Editing a minibinder against a bacterial four helix bundle protein

Target, a four helix bundle protein: MLNVECGMEKGSPEKYKDFVFDFEKLDVYQLALKFIHKLITLVKNLPTELRLSLGNNLVRAGMSIVNNIAEGSGKKSPKEKRRYYGTSLDSARECIPTITVVHGEGHITDEYRDELRGDCLEICNKMAKLIQSVEMTFNITH

Starting binder: SPDIDIDLSGLDPDEQVEKALKAIIKELLKLVKKGEAKSKKEIKKAFEDLVEEYFDALGIKESDNEDFIANVLDVAVQELAPDN

Modelled complex:
């Protein structure tokens, strides 16, 4: 119970220092965060003309992955959860054409292209499973 | 007590987890219908207990399914709990 000797409760930012949102606990969210950091680094190393075109598009798609996981996690409706998670999956696929072009223009190695494509595949697979979990649970409870 | 006689033969690890979770959700639904878990907190606890019990009984140790399991819990709690 509160100590009311001076009518003050010691509030502190420290009571929230370890707080994490539910979506932050998802492995796919953490994977997507690591992925967007790789994309930002890649874009910083592109020539200016490609950065303003291909780079902007790549970062937008990468951020869409992360944002739609966070939003889908917070939706109460299974239909809305599926919609946001589906958008995240689509955004991961959207990165592939741009990565392909950047590699074809000689701006990343074969090995780094394969790493980024592997990250995309893992995100896609995990998002598909997340969508499946929504559908499975809803179907059994209804 | 729940029936944990579930045949997992021929299933890959993801299929094993999915089959176990289907049985867990069905058992959770029974508990809710009997009034043995009423609040979101109670339903969450019951689900977590069932996962531990079923996975131990079935020998399931796969951790690569944490997101799947967490989302099953989230959806199940929202679908089964009274929301007033």
């Amino acid at each position: 119970m509160l100590n009311v000797e001076c009518g003050m409760e010691k509030g502190s930012p420290e009571k929230y220092k370890d707080f994490v949102f539910d979506f932050e606990k998802l492995d796919v969210y953490q994977l997507a965060l690591k992925f967007i950091h790789k994309l930002i680094t890649l874009v910083k190393n592109l020539p200016t003309e490609l950065r303003l075109s291909l780079g902007n598009n790549l970062v937008r798609a990468g951020m869409s992955i992360v944002n739609n996981i966070a939003e889908g996690s917070g939706k109460k409706s299974p239909k809305e959860k599926r919609r946001y998670y589906g958008t995240s999956l689509d955004s991961a696929r959207e990165c592939i054409p741009t990565i392909t072009v950047v590699h074809g223009e000689g701006h990343i190695t074969d090995e780094y292209r394969d790493e980024l494509r592997g990250d995309c595949l893992e995100i896609c697979n995990k998002m598909a499973k997340l969508i499946q979990s929504v559908e499975m649970t809803f179907n059994i409870t209804h | 007590s729940p029936d944990i006689d579930i045949d997992l033969s021929g299933l890959d690890p993801d299929e094993q987890v999915e089959k176990a979770l289907k049985a867990i959700i069905k058992e959770l639904l029974k508990l809710v219908k009997k009034g043995e878990a009423k609040s979101k907190k109670e339903i969450k606890k019951a689900f977590e207990d069932l996962v531990e019990e079923y996975f131990d009984a079935l020998g399931i140790k796969e951790s690569d399914n944490e997101d799947f399991i967490a989302n099953v819990l989230d959806v199940a709690v929202q679908e089964l709990a009274p929301d007033n």

Every structure and binding effect described here is computed, not measured.

1. Problem: Is the variant with binder edits I25L, L29F and E79H predicted to improve or regress from the starting parent sequence?

Solution: It regresses sharply. On binder helix 1, L25 keeps isoleucine's contacts and the larger F29 reaches target I140 and T141. On helix 3, however, H79 retains only target T141, giving up F138 and a hydrogen bond to H142, which may outweigh the added packing.

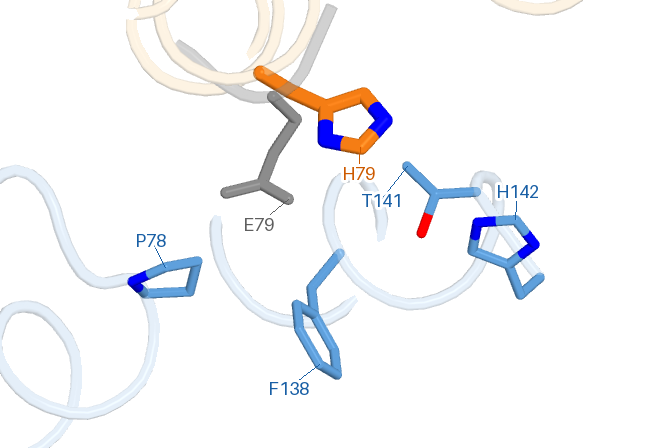
Binder edit E79H, old side chain gray and new orange, with target P78, F138, T141 and H142 in blue. Throughout, dashed lines are the polar contacts of just the one model drawn; a bond that most other predictions lack is treated as absent in the text.

2. Problem: Classify predicted binding with E66K and Q78E as increased, decreased or unchanged.

Solution: Increased. On binder helix 3, E66 sat near the like-charged target D27. Lysine turns that likely repulsion into a salt bridge and hydrogen-bonds to the target K25 backbone. Binder E78 rests on target K76, as glutamine did. Both edits enter the parent sequence.

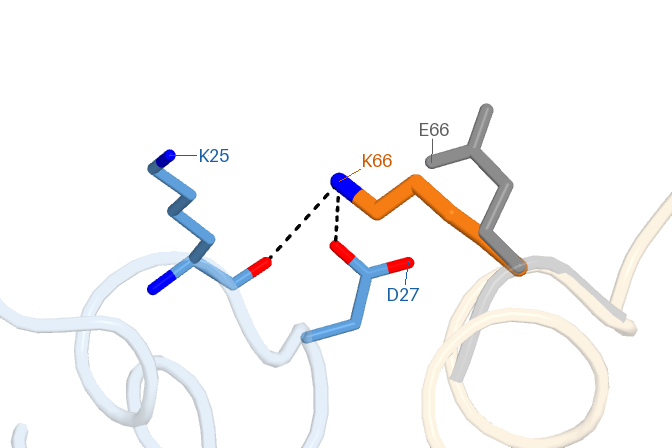
Binder edit E66K with target K25 and D27.

3. Problem: Predict which way E18D and V75S shift affinity.

Solution: Steeply downward, by prediction. Binder D18 preserves glutamate's contacts with target Q132 and M136. Binder V75, on helix 3, packed against target K81, V134 and T137, whereas small, polar serine touches only T137. Lost nonpolar packing is a plausible cause.

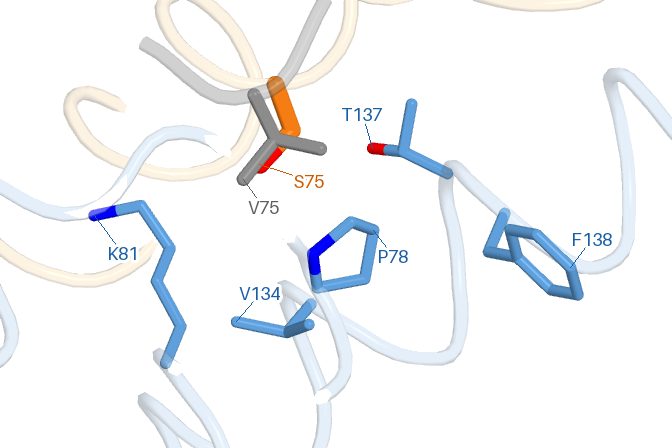
Binder edit V75S with target K81, V134 and T137.

4. Problem: Should a variant with L21Y and F68Y be prioritized?

Solution: No, predicted binding falls greatly. Y21, on binder helix 1, gains packing on target M136, but Y68, on helix 3, loses phenylalanine's contact with target Q132. Binder E18 and I25 also lose contacts, so the added bulk may unsettle the fit.

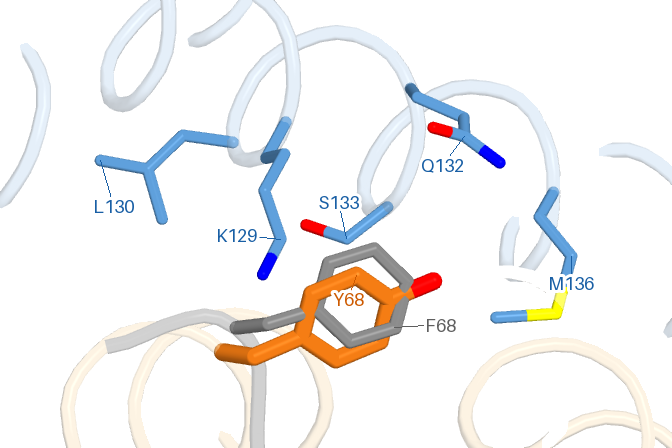
Binder edit F68Y with target K129, Q132, S133 and M136.

5. Problem: With K22E, F68L and A76D, would the binder hold the target more firmly?

Solution: No, far less firmly in the model. Binder E22, on helix 1, loses target M136. The smaller L68 trades target Q132, S133 and M136 for L130, while binder D76 picks up target H142. Thinner coverage of the nonpolar M136 may contribute.

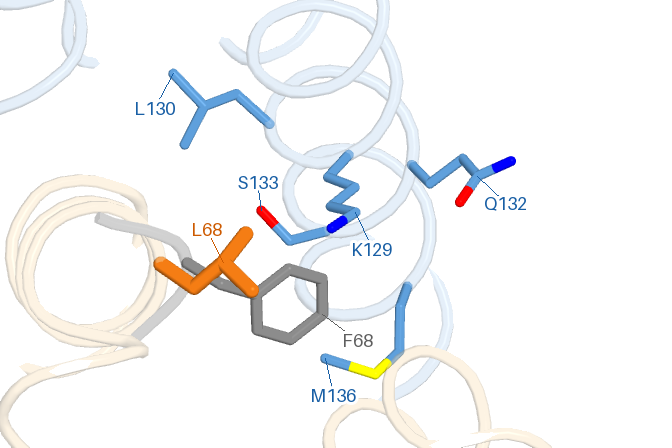
Binder edit F68L with target K129, L130 and M136.

6. Problem: True or false: L29S, D67R and D74W together are predicted to favor binding.

Solution: False; they strongly disfavor it. Binder S29 makes no lasting contact. On helix 3, R67 forfeits aspartate's hydrogen bonds to the target D27 and V28 backbone and approaches the positive target K126. Uncharged W74 cannot keep the salt bridge to target K81, and the binder shifts position.

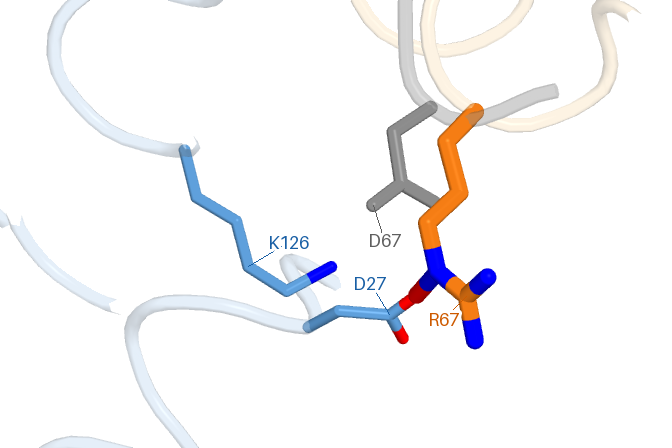
Binder edit D67R with target D27 and K126, the old binder overlaid on the new pose.

7. Problem: Are L29M and A81G a predicted improvement or regression?

Solution: An improvement. Binder L29 only grazed target I140, while the longer, flexible methionine lies against I140 and T141. F29 reached both in a losing variant, so these contacts alone guarantee nothing. Binder loop position 81 makes no lasting contact either way. Both edits join the parent sequence.

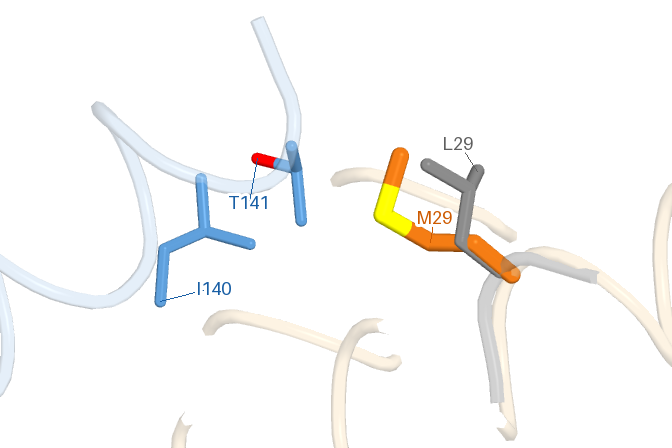
Binder edit L29M with target I140 and T141.

8. Problem: Do K22L, E78R and E79D increase, decrease or preserve predicted binding?

Solution: They decrease it greatly. Binder L22 loses target I140, and R78 brings positive charge near target K81. The shorter binder D79 keeps target T141 but loses P78, F138 and H142. Repulsion and reduced reach could both matter.

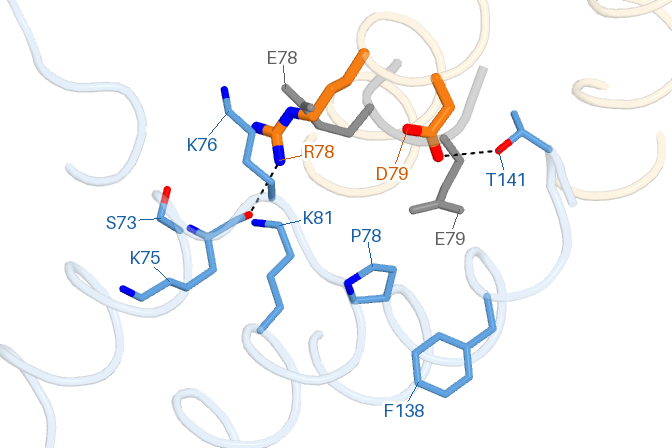
Binder edits E79D and E78R with target K76, K81, F138 and T141.

9. Problem: In which direction do I25V and V75A move affinity?

Solution: Predicted affinity drops sharply. Both edits shrink nonpolar side chains: binder V25 loses target T137, and A75 loses target K81 and V134. The interface is probably left underfilled.

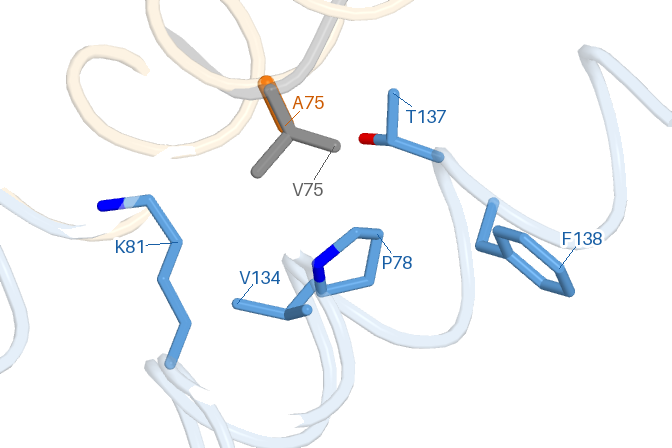
Binder edit V75A with target K81, V134 and T137.

10. Problem: Does the variant with K22N and V75T deserve priority?

Solution: No, expected binding is much weaker. Binder N22 lacks lysine's long carbon chain and loses target M136. Binder T75 resembles valine in shape but swaps a methyl for a hydroxyl and retains only target T137, suggesting that nonpolar character matters here.

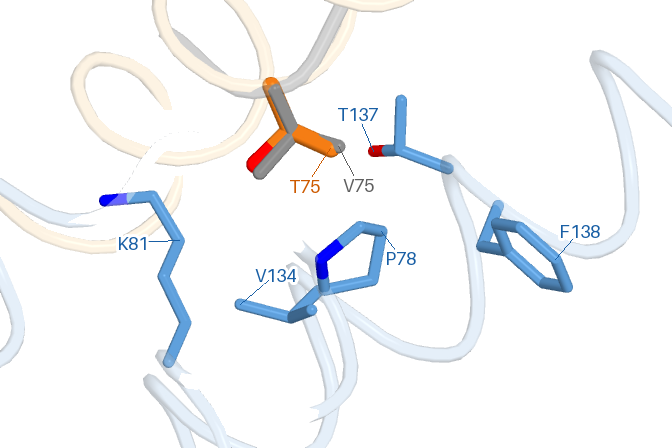
Binder edit V75T with target K81, V134 and T137.

11. Problem: Would I25F, K66I and L80E tighten the binder's hold?

Solution: No, the modelled hold is far looser. The bulky binder F25 exchanges target T137 for T141, I66 cannot form the salt bridge to target D27, and the charged E80 abandons leucine's packing on target T141. The binder also repositions, making blame hard to assign.

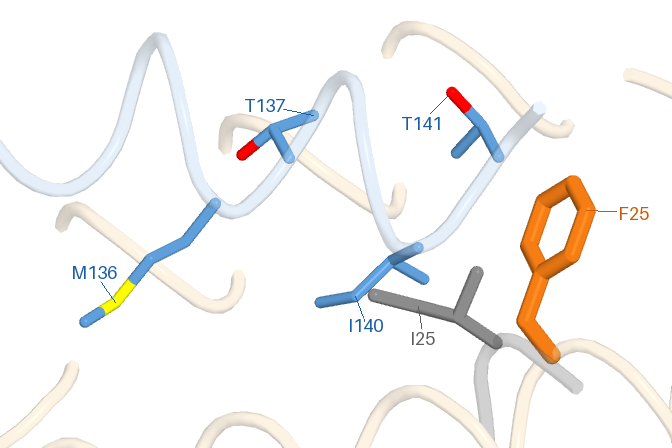
Binder edit I25F with target T137, I140 and T141.

12. Problem: True or false: D64Y and D67P would favor binding.

Solution: False; predicted binding suffers badly. Binder position 64 goes from marginal contact to nothing steady. Binder P67 keeps target L26 but cannot replace aspartate's hydrogen bonds to the target backbone, and neighboring binder K66 loses its salt bridge and hydrogen bond. Proline may also distort helix 3.

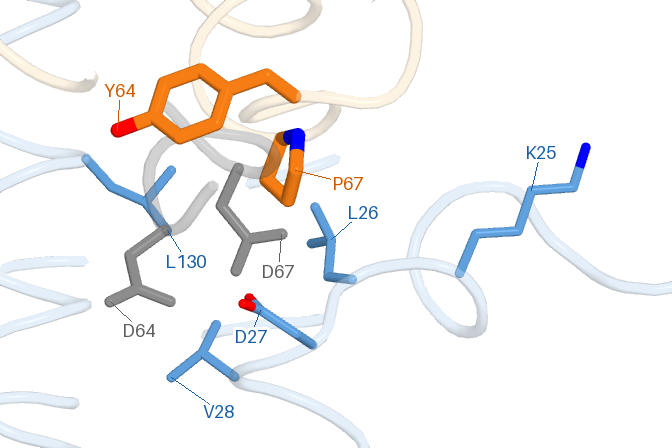
Binder edits D67P and D64Y with target K25, L26, D27 and V28.

13. Problem: Do K22R and V75L improve on the parent sequence or set it back?

Solution: They are a large predicted setback, although binder R22 and L75 keep their predecessors' partners. Binder E79 loses target P78 and F138, and binder L80 loses target T141. The larger leucine may displace the end of helix 3, but the contacts leave the cause uncertain.

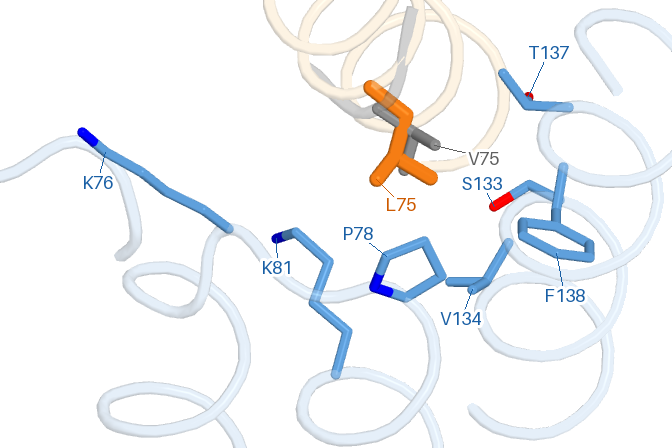
Binder edit V75L with target K81, V134, T137 and F138.

14. Problem: Classify the predicted effect of E18W and E79T on binding.

Solution: Decreased. Binder W18 still touches target M136 but drops the hydrogen bond to Q132. The short binder T79 touches target F138 and hydrogen-bonds to T141, yet loses P78 and H142. Binder F68 also loses target Q132 and M136, so several losses may add up.

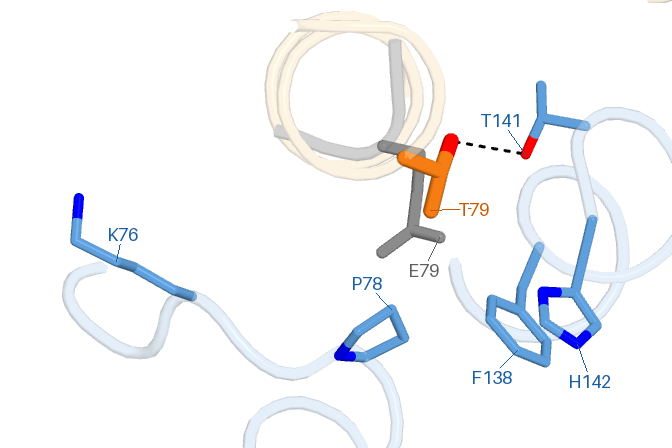
Binder edit E79T with target P78, F138, T141 and H142.

15. Problem: Which way do E18Y, F68Q and D74Q shift affinity?

Solution: Neither way; predicted affinity is about unchanged. Binder Y18 packs on target Q132 and M136. Binder Q68 trades aromatic packing for hydrogen bonds to target S133 and the K129 and L130 backbone. Binder Q74 replaces a salt bridge with hydrogen bonds to target K81 and the S73 backbone. Gains and losses may cancel, and the parent sequence stays.

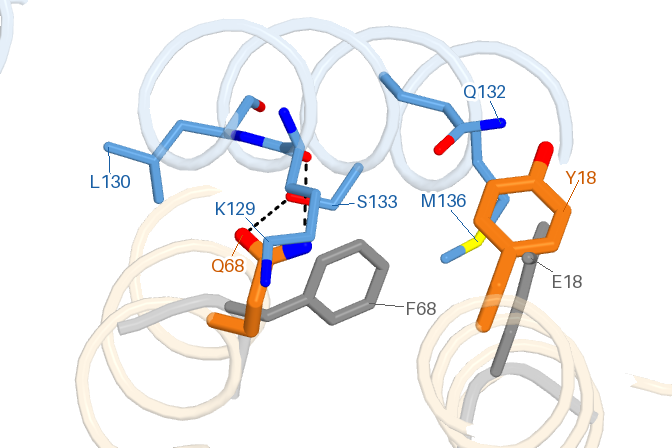
Binder edits F68Q and E18Y with target K129, L130, Q132, S133 and M136.

16. Problem: Is the variant with E36K, N71V and V72A worth prioritizing?

Solution: Yes, predicted binding rises. On binder helix 3, V71 exchanges asparagine's hydrogen bonds for packing on target Y85, L130, S133 and V134, which seems to suit this largely nonpolar patch. The smaller binder A72 gives up packing on target S133 and M136, but its backbone hydrogen-bonds to S133. Binder loop position 36 has no steady contact before or after. All three edits are kept.

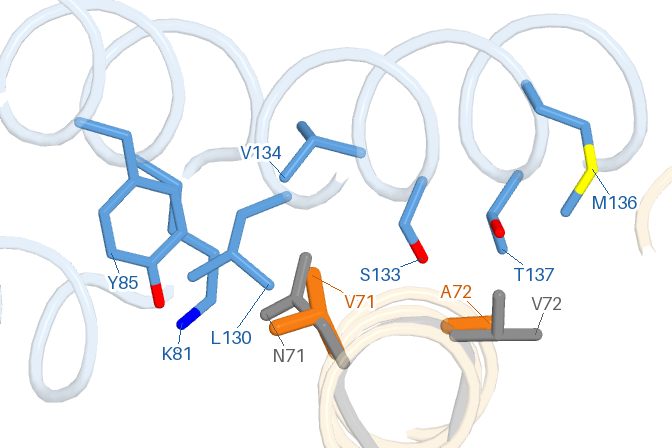
Binder edits N71V and V72A with target Y85, L130, S133 and V134.

The best design carries L29M, E36K, E66K, N71V, V72A, Q78E and A81G, and is predicted to bind far better than the start: SPDIDIDLSGLDPDEQVEKALKAIIKELMKLVKKGKAKSKKEIKKAFEDLVEEYFDALGIKESDNKDFIAVALDVAVEELGPDN

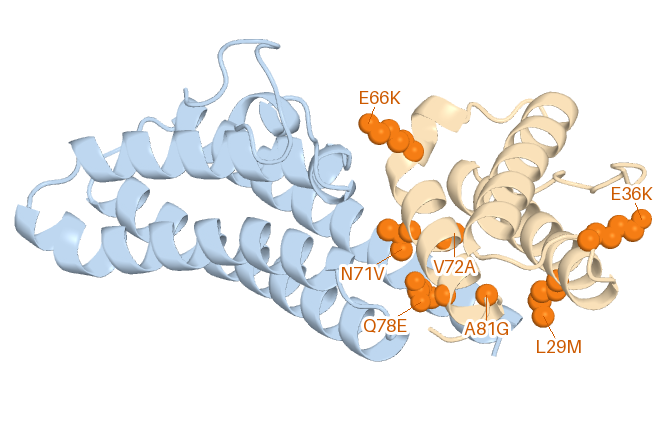
The final complex, target pale blue and binder pale orange, with side chains changed from the start as orange spheres.

Because edits always came in groups, preferences at single positions are inferences. The predictions favor nonpolar packing along the target helix from L130 to T141, supplied by binder I25, M29, V71, V75 and L80. Every variant replacing I25 or V75 fared much worse. Long side chains at binder K22 and E79 reach target M136 and F138, respectively. Position 68 appears to accept phenylalanine or a hydrogen-bonding glutamine.

Around this core, the predictions favor binder K66 opposite target D27, D67 bonding to the target backbone, and aspartate or glutamine at 74 facing target K81. They argue against resizing binder 25 or 75, making 75 polar, shortening 22 or 79, and putting proline at 67 or arginine beside the target's lysines.